Side-chain changes in a minibinder against a bacterial HIT domain-containing protein

A loop tyrosine, lying just beyond a glutamate and an aspartate, was the most distinctive residue of the site examined on the target, a bacterial HIT domain-containing protein. All structures and outcomes described here were computed, and none was tested by experiment.

Target sequence: MCYDKNNTFAKILRGDIPSNTIYEDYYTLAFKDIDPCTPFHVLIVPKGDYVSLSDFSQKASDSEILGFVRAIGNIIYQFNLAEKGYRIVANSGSDANQEVLHFHLHMLAGRKLGSMCK

Starting minibinder, 66 residues: MTEREKLMKKIESGEITEEEIEKSLKELQKLLIENPDPSKFSPEVAKKYAEYRALIRVYGEYMRKQ

Predicted starting complex, target first:
């Protein structure tokens, strides 16, 4: 699958359209979901052109992978999410309802989240 | 020449140093910590964020090409 440089998240990363950014470093951008389903609902994206988690794992450099995982931890710390807990979801493909083909994680928190998969 | 191209050339030549880039990243992150609700950014905060982000974005591109 080919990366489309005109996807919404690519535009956000270039600064072509705005986002509600809450975290940024050399490797990673995180911003609020525009249609949140929990009190804390943030999207976390690597800055390179990867369509999915598997694409990222296969093509990203060691420093990009390490930087991305470290950024996730930094966000958890910054927003004090460790005590009450959070859920991280990666959607890939049509069965998972992936709409934007730029690898991203959802981080959900701020209330009881219920059971996985119903 | 675009602003992105100007910044890239300055990074490649060393006119903008890694120390200056790291300082800009620290300032960007401090700004985001101090302003945790992006919907409430003042025009001043939004402008500073955009300036720091421009440099950090171009440096990230540079790093990925190395």
């Amino acid at each position: 699958m080919c990366y489309d440089k005109n996807n919404t998240f690519a535009k956000i990363l270039r600064g072509d359209i705005p986002s509600n950014t809450i975290y940024e470093d050399y490797y990673t951008l995180a911003f609020k979901d525009i249609d949140p389903c929990t009190p804390f609902h943030v999207l976390i994206v690597p800055k390179g052109d990867y369509v999915s988690l598997s694409d990222f794992s296969q093509k990203a450099s060691d420093s990009e992978i390490l930087g991305f995982v470290r950024a996730i931890g930094n966000i958890i710390y910054q927003f004090n999410l460790a005590e009450k807990g959070y859920r991280i979801v990666a959607n890939s493909g049509s069965d998972a309802n992936q709409e934007v083909l730029h690898f991203h994680l959802h981080m959900l928190a701020g209330r009881k989240l219920g059971s996985m998969c119903k | 020449m675009t602003e992105r191209e100007k910044l890239m050339k300055k990074i490649e030549s060393g006119e903008i140093t890694e120390e200056e880039i790291e300082k800009s990243l620290k300032e960007l992150q401090k700004l985001l910590i101090e302003n945790p609700d992006p919907s409430k950014f003042s025009p001043e905060v939004a402008k500073k964020y955009a300036e720091y982000r421009a440099l950090i974005r171009v440096y990230g591109e540079y790093m990925r090409k190395q």

That tyrosine, target Y26, was surrounded by I21, E22 and L25 of the binder's second helix and I56, Y59 and M63 of its third. The loop between these helices lay against target N20, T21 and I22. Each mutant was made from, and compared with, the best design at that point, called the parent sequence. Mutations always refer to the binder.

(1) Q29M replaced a second-helix glutamine that hydrogen-bonded to the backbone of target E24. The predicted effect on affinity was strongly detrimental. The mutant could not be placed reliably on the target. Methionine has no side-chain amide to make that bond, which suggested that the bond helped to hold the helix in register with the target strand.

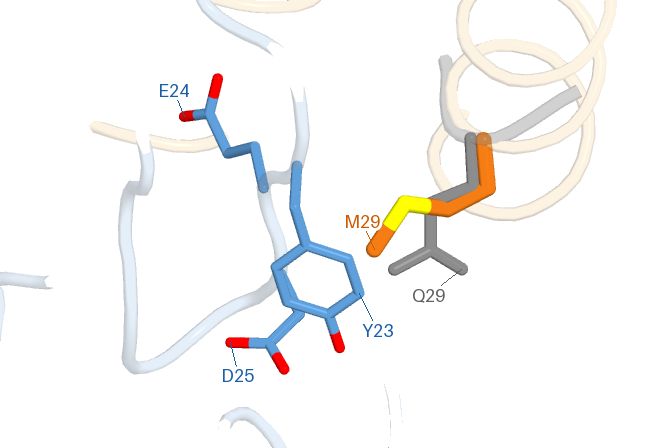
Q29M overlaid on the parent's pose, with the old side chain in gray, the new one in orange and target Y23, E24 and D25 in blue. The close-ups each come from a single predicted structure, whose polar contacts are dashed; some don't hold up in repeat predictions, and the text doesn't count them.

(2) Y49H+R64E altered the third helix, where Y49 hydrogen-bonded to target T21 and E24 and R64 rested against target K47 and E64. With both mutations in place, the binder was predicted to bind far more loosely. H49 only grazed target T21, and the new glutamate sat close to target E64. Lost hydrogen bonds and charge repulsion were both plausible causes, and a new salt bridge from binder R53 to target E24 did not compensate.

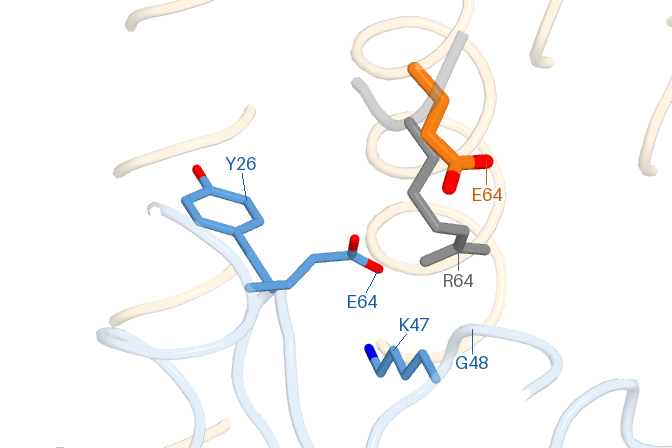
R64E with target Y26, K47, G48 and E64.

(3) P38T changed the loop proline that lay against target N20, T21 and I22. When this mutation was made, predicted binding went up. T38 hydrogen-bonded to target N20 and to the backbone of target S19 and T21. Binder D37 turned from target K32 to N20, and binder R53 formed a salt bridge with target E24 as Y49 lost its bond there. Threonine offers a hydroxyl and a backbone NH, both absent from proline, which probably suited this polar target loop. P38T was carried forward.

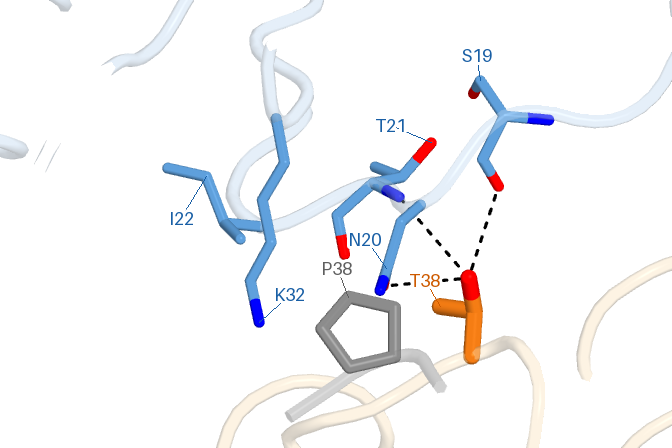
P38T with target S19, N20, T21, I22 and K32.

(4) I21W put tryptophan in place of a second-helix isoleucine that touched target Y26. The mutation was computed to be highly unfavorable for binding. W21 still met that ring, but binder E22 lost its hydrogen bond to it, and binder M63 and R64 lost contact with target Y27 and G48, respectively. The bulky indole may have disturbed the fit of both helices around the loop.

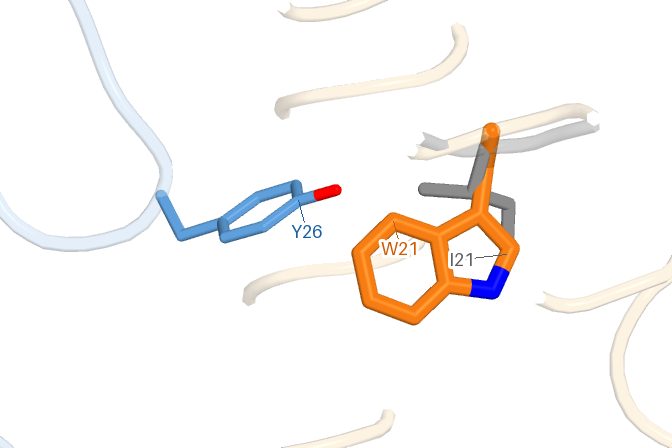
I21W beside target Y26.

(5) M63L exchanged a methionine near the end of the third helix, in contact with target Y26 and Y27. According to the model, it probably boosted affinity. L63 touched the same tyrosines, while binder R53 lost a hydrogen bond to the backbone of target I12, so the contacts did not explain the gain. Leucine may have filled the space at a lower cost in flexibility. M63L joined P38T in the parent sequence.

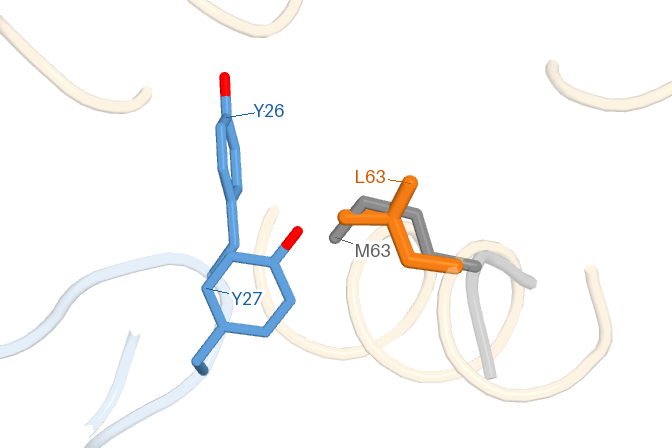
M63L with target Y26 and Y27.

(6) R4K affected a first-helix arginine that had no persistent contact with the target. Predicted binding afterwards was essentially unchanged. The lysine likewise stayed out of the interface and preserved the charge, which presumably left the target little to distinguish. The mutation was not kept.

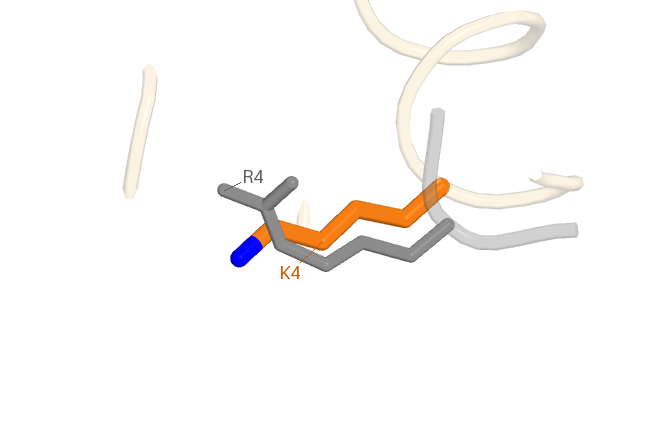
R4K, with no target residue near enough to be drawn.

(7) R53K+L63F changed two third-helix residues. R53 lay against target E24, formed a salt bridge with it and hydrogen-bonded to the backbone of target L13, while L63 touched target Y26 and Y27. The expected effect on affinity was severely detrimental. K53 retained only the salt bridge, and F63 only the contact with target Y27. Either the loss of arginine's branched donor group or a poor fit of the phenyl ring could have been responsible.

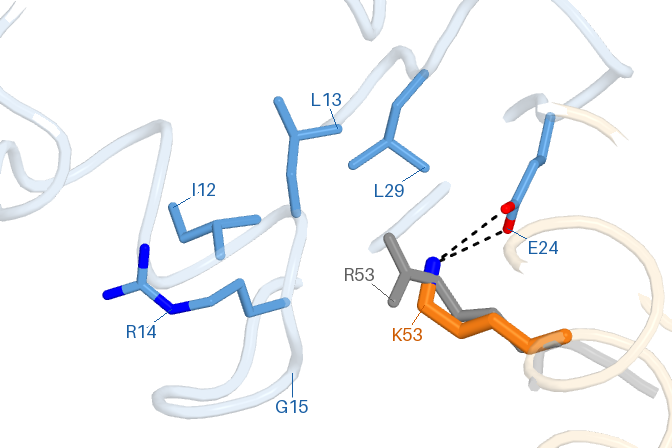
R53K with target I12 through G15, E24 and L29.

(8) I21T placed a smaller, more polar residue where isoleucine met target Y26. Carrying this mutation, the binder was predicted to bind much as before. The threonine maintained the contact. Taken with I21W, this suggested that the position tolerated some polarity in a compact, branched side chain more readily than added bulk. The parent sequence kept isoleucine.

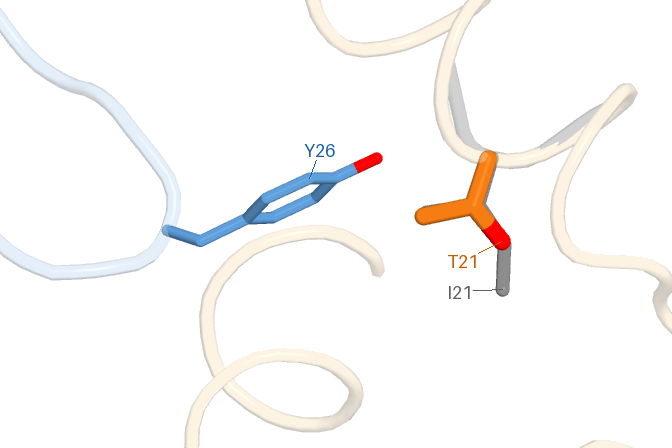
I21T beside target Y26.

(9) L25K+R64Q replaced the second-helix leucine that covered target D25 and Y26 and the arginine lying against target K47, G48 and E64. When both changes were made, modelled binding fell steeply. K25 kept the leucine's partners, whereas Q64 traded the arginine's packing for a hydrogen bond to target E64. Binder L32 and T38 also lost interactions with target T21. Partial burial of the lysine's charge or the shorter reach of glutamine may have mattered, but the two could not be separated.

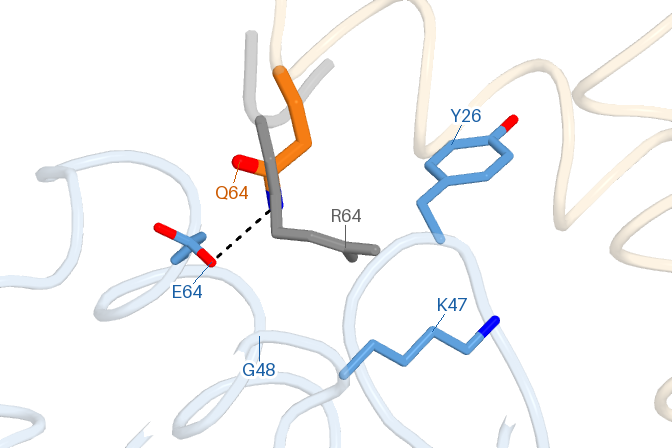
R64Q with target Y26, K47, G48 and E64.

(10) L25E+R53E substituted glutamate for both the leucine over target D25 and Y26 and the arginine that linked target E24 to the L13 backbone. The pair was predicted to be very unfavorable for binding. No dependable bound arrangement emerged, so new contacts could not be assigned. Repulsion was a reasonable inference, since both carboxylates would have faced the target's acidic E24 and D25.

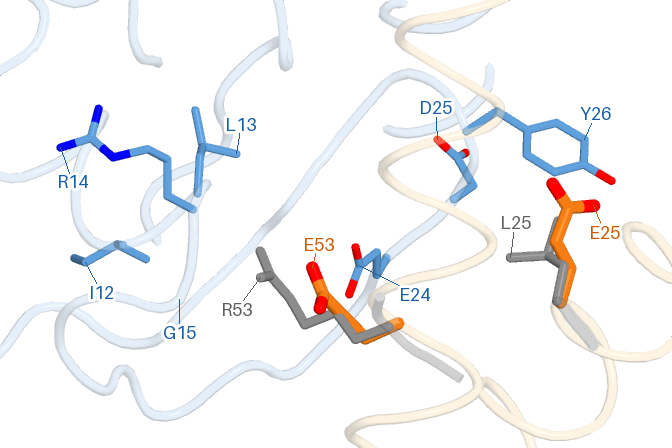
L25E+R53E overlaid on the parent's pose, with target L13, E24, D25 and Y26 among the residues drawn.

(11) I56Y introduced tyrosine at a third-helix isoleucine that abutted target Y26. By the model's estimate, it probably lowered affinity a great deal. The position of the mutant on the target became uncertain. The likeliest reading was that the space beside the target loop could not accommodate a long, rigid phenol.

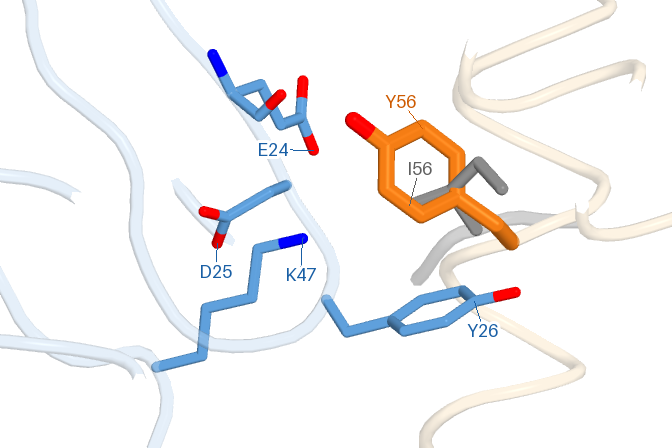
I56Y with target E24, D25, Y26 and K47.

(12) L28Y+Y59A changed a second-helix leucine touching target E24 and a third-helix tyrosine touching target Y26. Predicted binding after these mutations was improved. Y28 kept the packing and added a hydrogen bond to target E24, and A59 still reached target Y26. Binder R57 gained a salt bridge with target E24 and a bond to the I12 backbone, while binder R53 lost contacts in that region. Better pairing of the target carboxylate was a plausible cause, although the alanine may also have contributed. Both mutations entered the parent sequence.

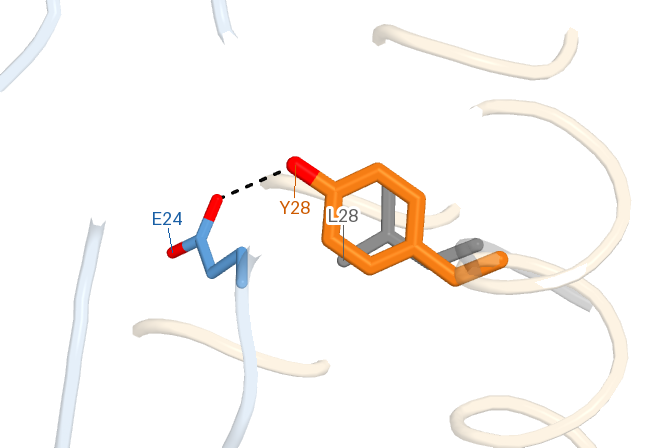
L28Y beside target E24.

(13) R57Y replaced the third-helix arginine that paired with target E24 and hydrogen-bonded to the backbone of target I12 and L13, close to the like charge of target K47. No appreciable effect on affinity was predicted. Y57 lay against target L13 and R14, while binder Y49 and R53 regained hydrogen bonds to target T21 and the I12 backbone, respectively. These contacts, with relief of the repulsion, may have offset the lost salt bridge. R57 was retained.

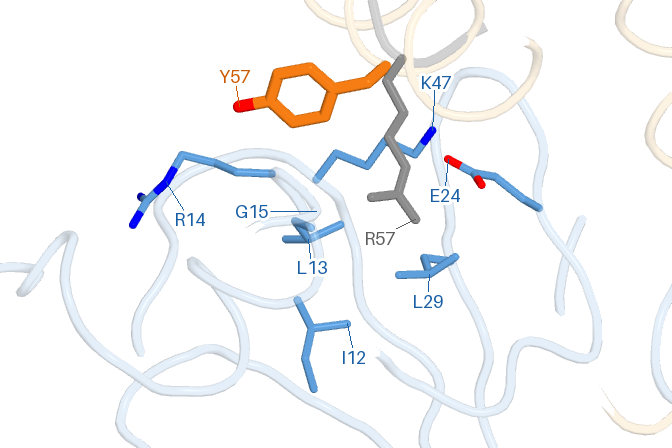
R57Y with target I12 through G15, E24, L29 and K47.

(14) I33Y enlarged a residue late in the second helix that contacted target Q78. With the mutation in place, the binder was expected to bind about as tightly as before. Y33 met the same glutamine and added nothing else, consistent with a peripheral position that had room to spare. The parent sequence stayed as it was.

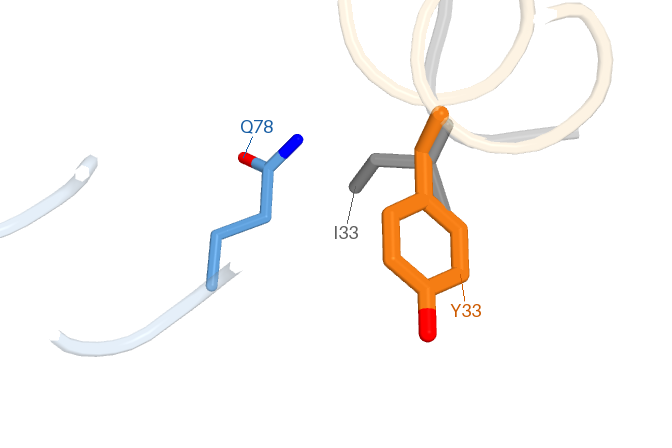
I33Y beside target Q78.

(15) L32V shortened the second-helix leucine that rested on target T21 and Y23. On making this change, computed binding went down. V32 touched target I22 instead, and binder D37 and T38 lost hydrogen bonds to the target's S19 and N20 segment. The reach of leucine apparently helped to seat the neighboring binder loop.

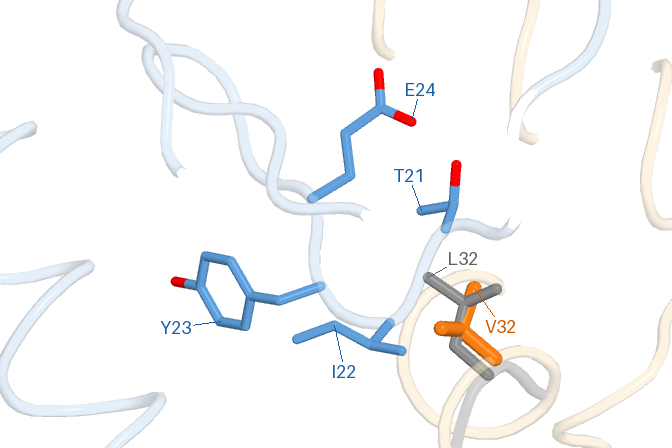
L32V with target T21, I22, Y23 and E24.

(16) T38K+I56S altered the loop threonine bonded to target S19 and N20 and the isoleucine against target Y26. The combination was modelled as strongly unfavorable for binding. K38 kept the bond to the target S19 backbone but lost those to N20. S56 left target Y26 and hydrogen-bonded to target E24 and K47, and binder E22 and D37 lost their own hydrogen bonds. The new polar contacts seemed a poor exchange, though neither mutation could be singled out.

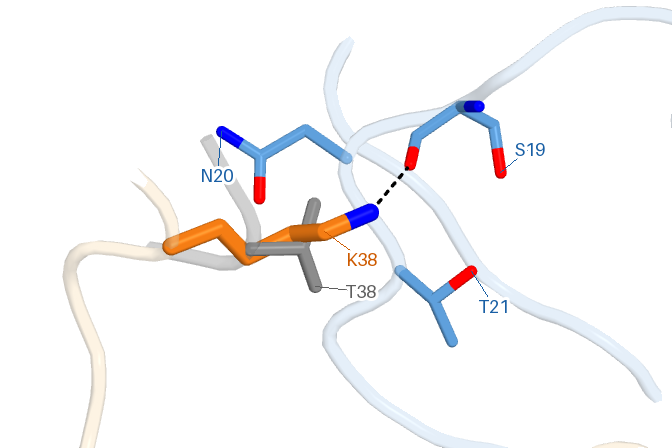
T38K with target S19, N20 and T21.

(17) L25Y+I33Q replaced the leucine on target D25 and Y26 and the isoleucine on target Q78. The model indicated that the pair probably lowered affinity sharply. Y25 kept the same partners, but binder E22 and A59 lost interactions with target Y26, and Q33 scarcely reached target Q78. Crowding by the new ring was a possible cause. A contribution from glutamine remained possible too, since the tyrosine tolerated earlier at position 33 had preserved its contact.

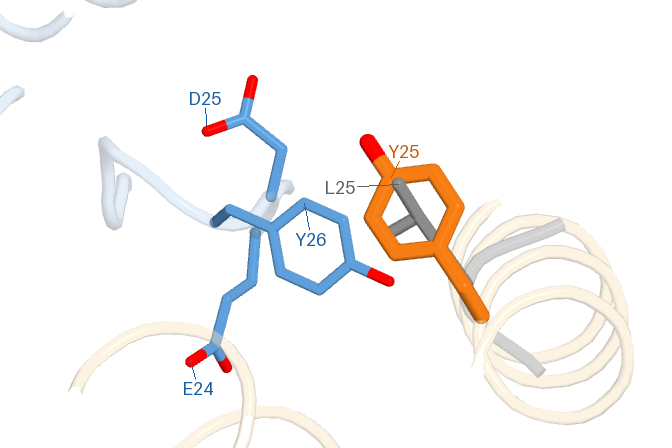
L25Y with target E24, D25 and Y26.

(18) Y28F removed the hydroxyl from the tyrosine that lay against target E24 and hydrogen-bonded to it. Binding after this mutation was predicted to be reduced. F28 kept the packing without the bond, and binder R57 lost its link to the target I12 backbone. Because only the hydroxyl differed, the comparison supported a role for that hydrogen bond in the earlier gain from L28Y+Y59A.

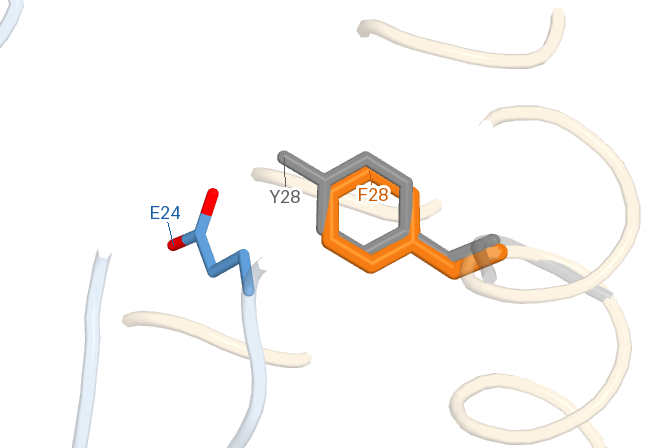
Y28F beside target E24.

The best design overall was therefore mutant 12, carrying L28Y+P38T+Y59A+M63L. It was predicted to bind far better than the starting minibinder, and its interface was modelled with confidence.

Final sequence: MTEREKLMKKIESGEITEEEIEKSLKEYQKLLIENPDTSKFSPEVAKKYAEYRALIRVAGEYLRKQ

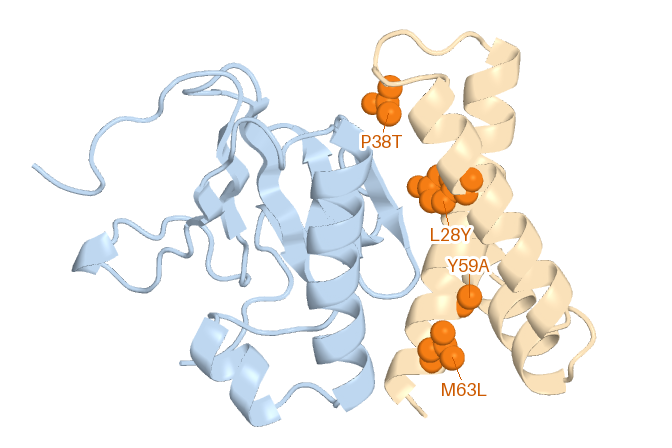
The final complex, with the target in pale blue, the binder in pale orange and the side chains changed by L28Y+P38T+Y59A+M63L as orange spheres.

The predictions favored a binder that engaged three neighboring features of the target. Around target Y26, they preferred compact, mostly aliphatic side chains: isoleucine or threonine at binder position 21, leucine at 25 and 63, and isoleucine at 56, with alanine sufficient at 59 and E22 supplying a hydrogen bond. At target E24, they favored polar partners, namely binder Q29 for the backbone and the Y28 hydroxyl for the side chain, whereas the salt bridge from R57 was replaceable. Along target S19 to Y23, they favored threonine at binder position 38, supported by D37 and a full-length leucine at 32.

The clearest changes to avoid were large aromatic residues at binder positions 21 and 56, removal of the hydrogen-bonding groups at 28 and 29, and shortening at 32. On evidence from paired mutations only, the predictions also disfavored charge or bulk at 25, phenylalanine at 63, replacement of R53 or R64, and acidic residues facing target E24, D25 or E64. Binder positions 4 and 33 accepted lysine and tyrosine, respectively, without any predicted gain.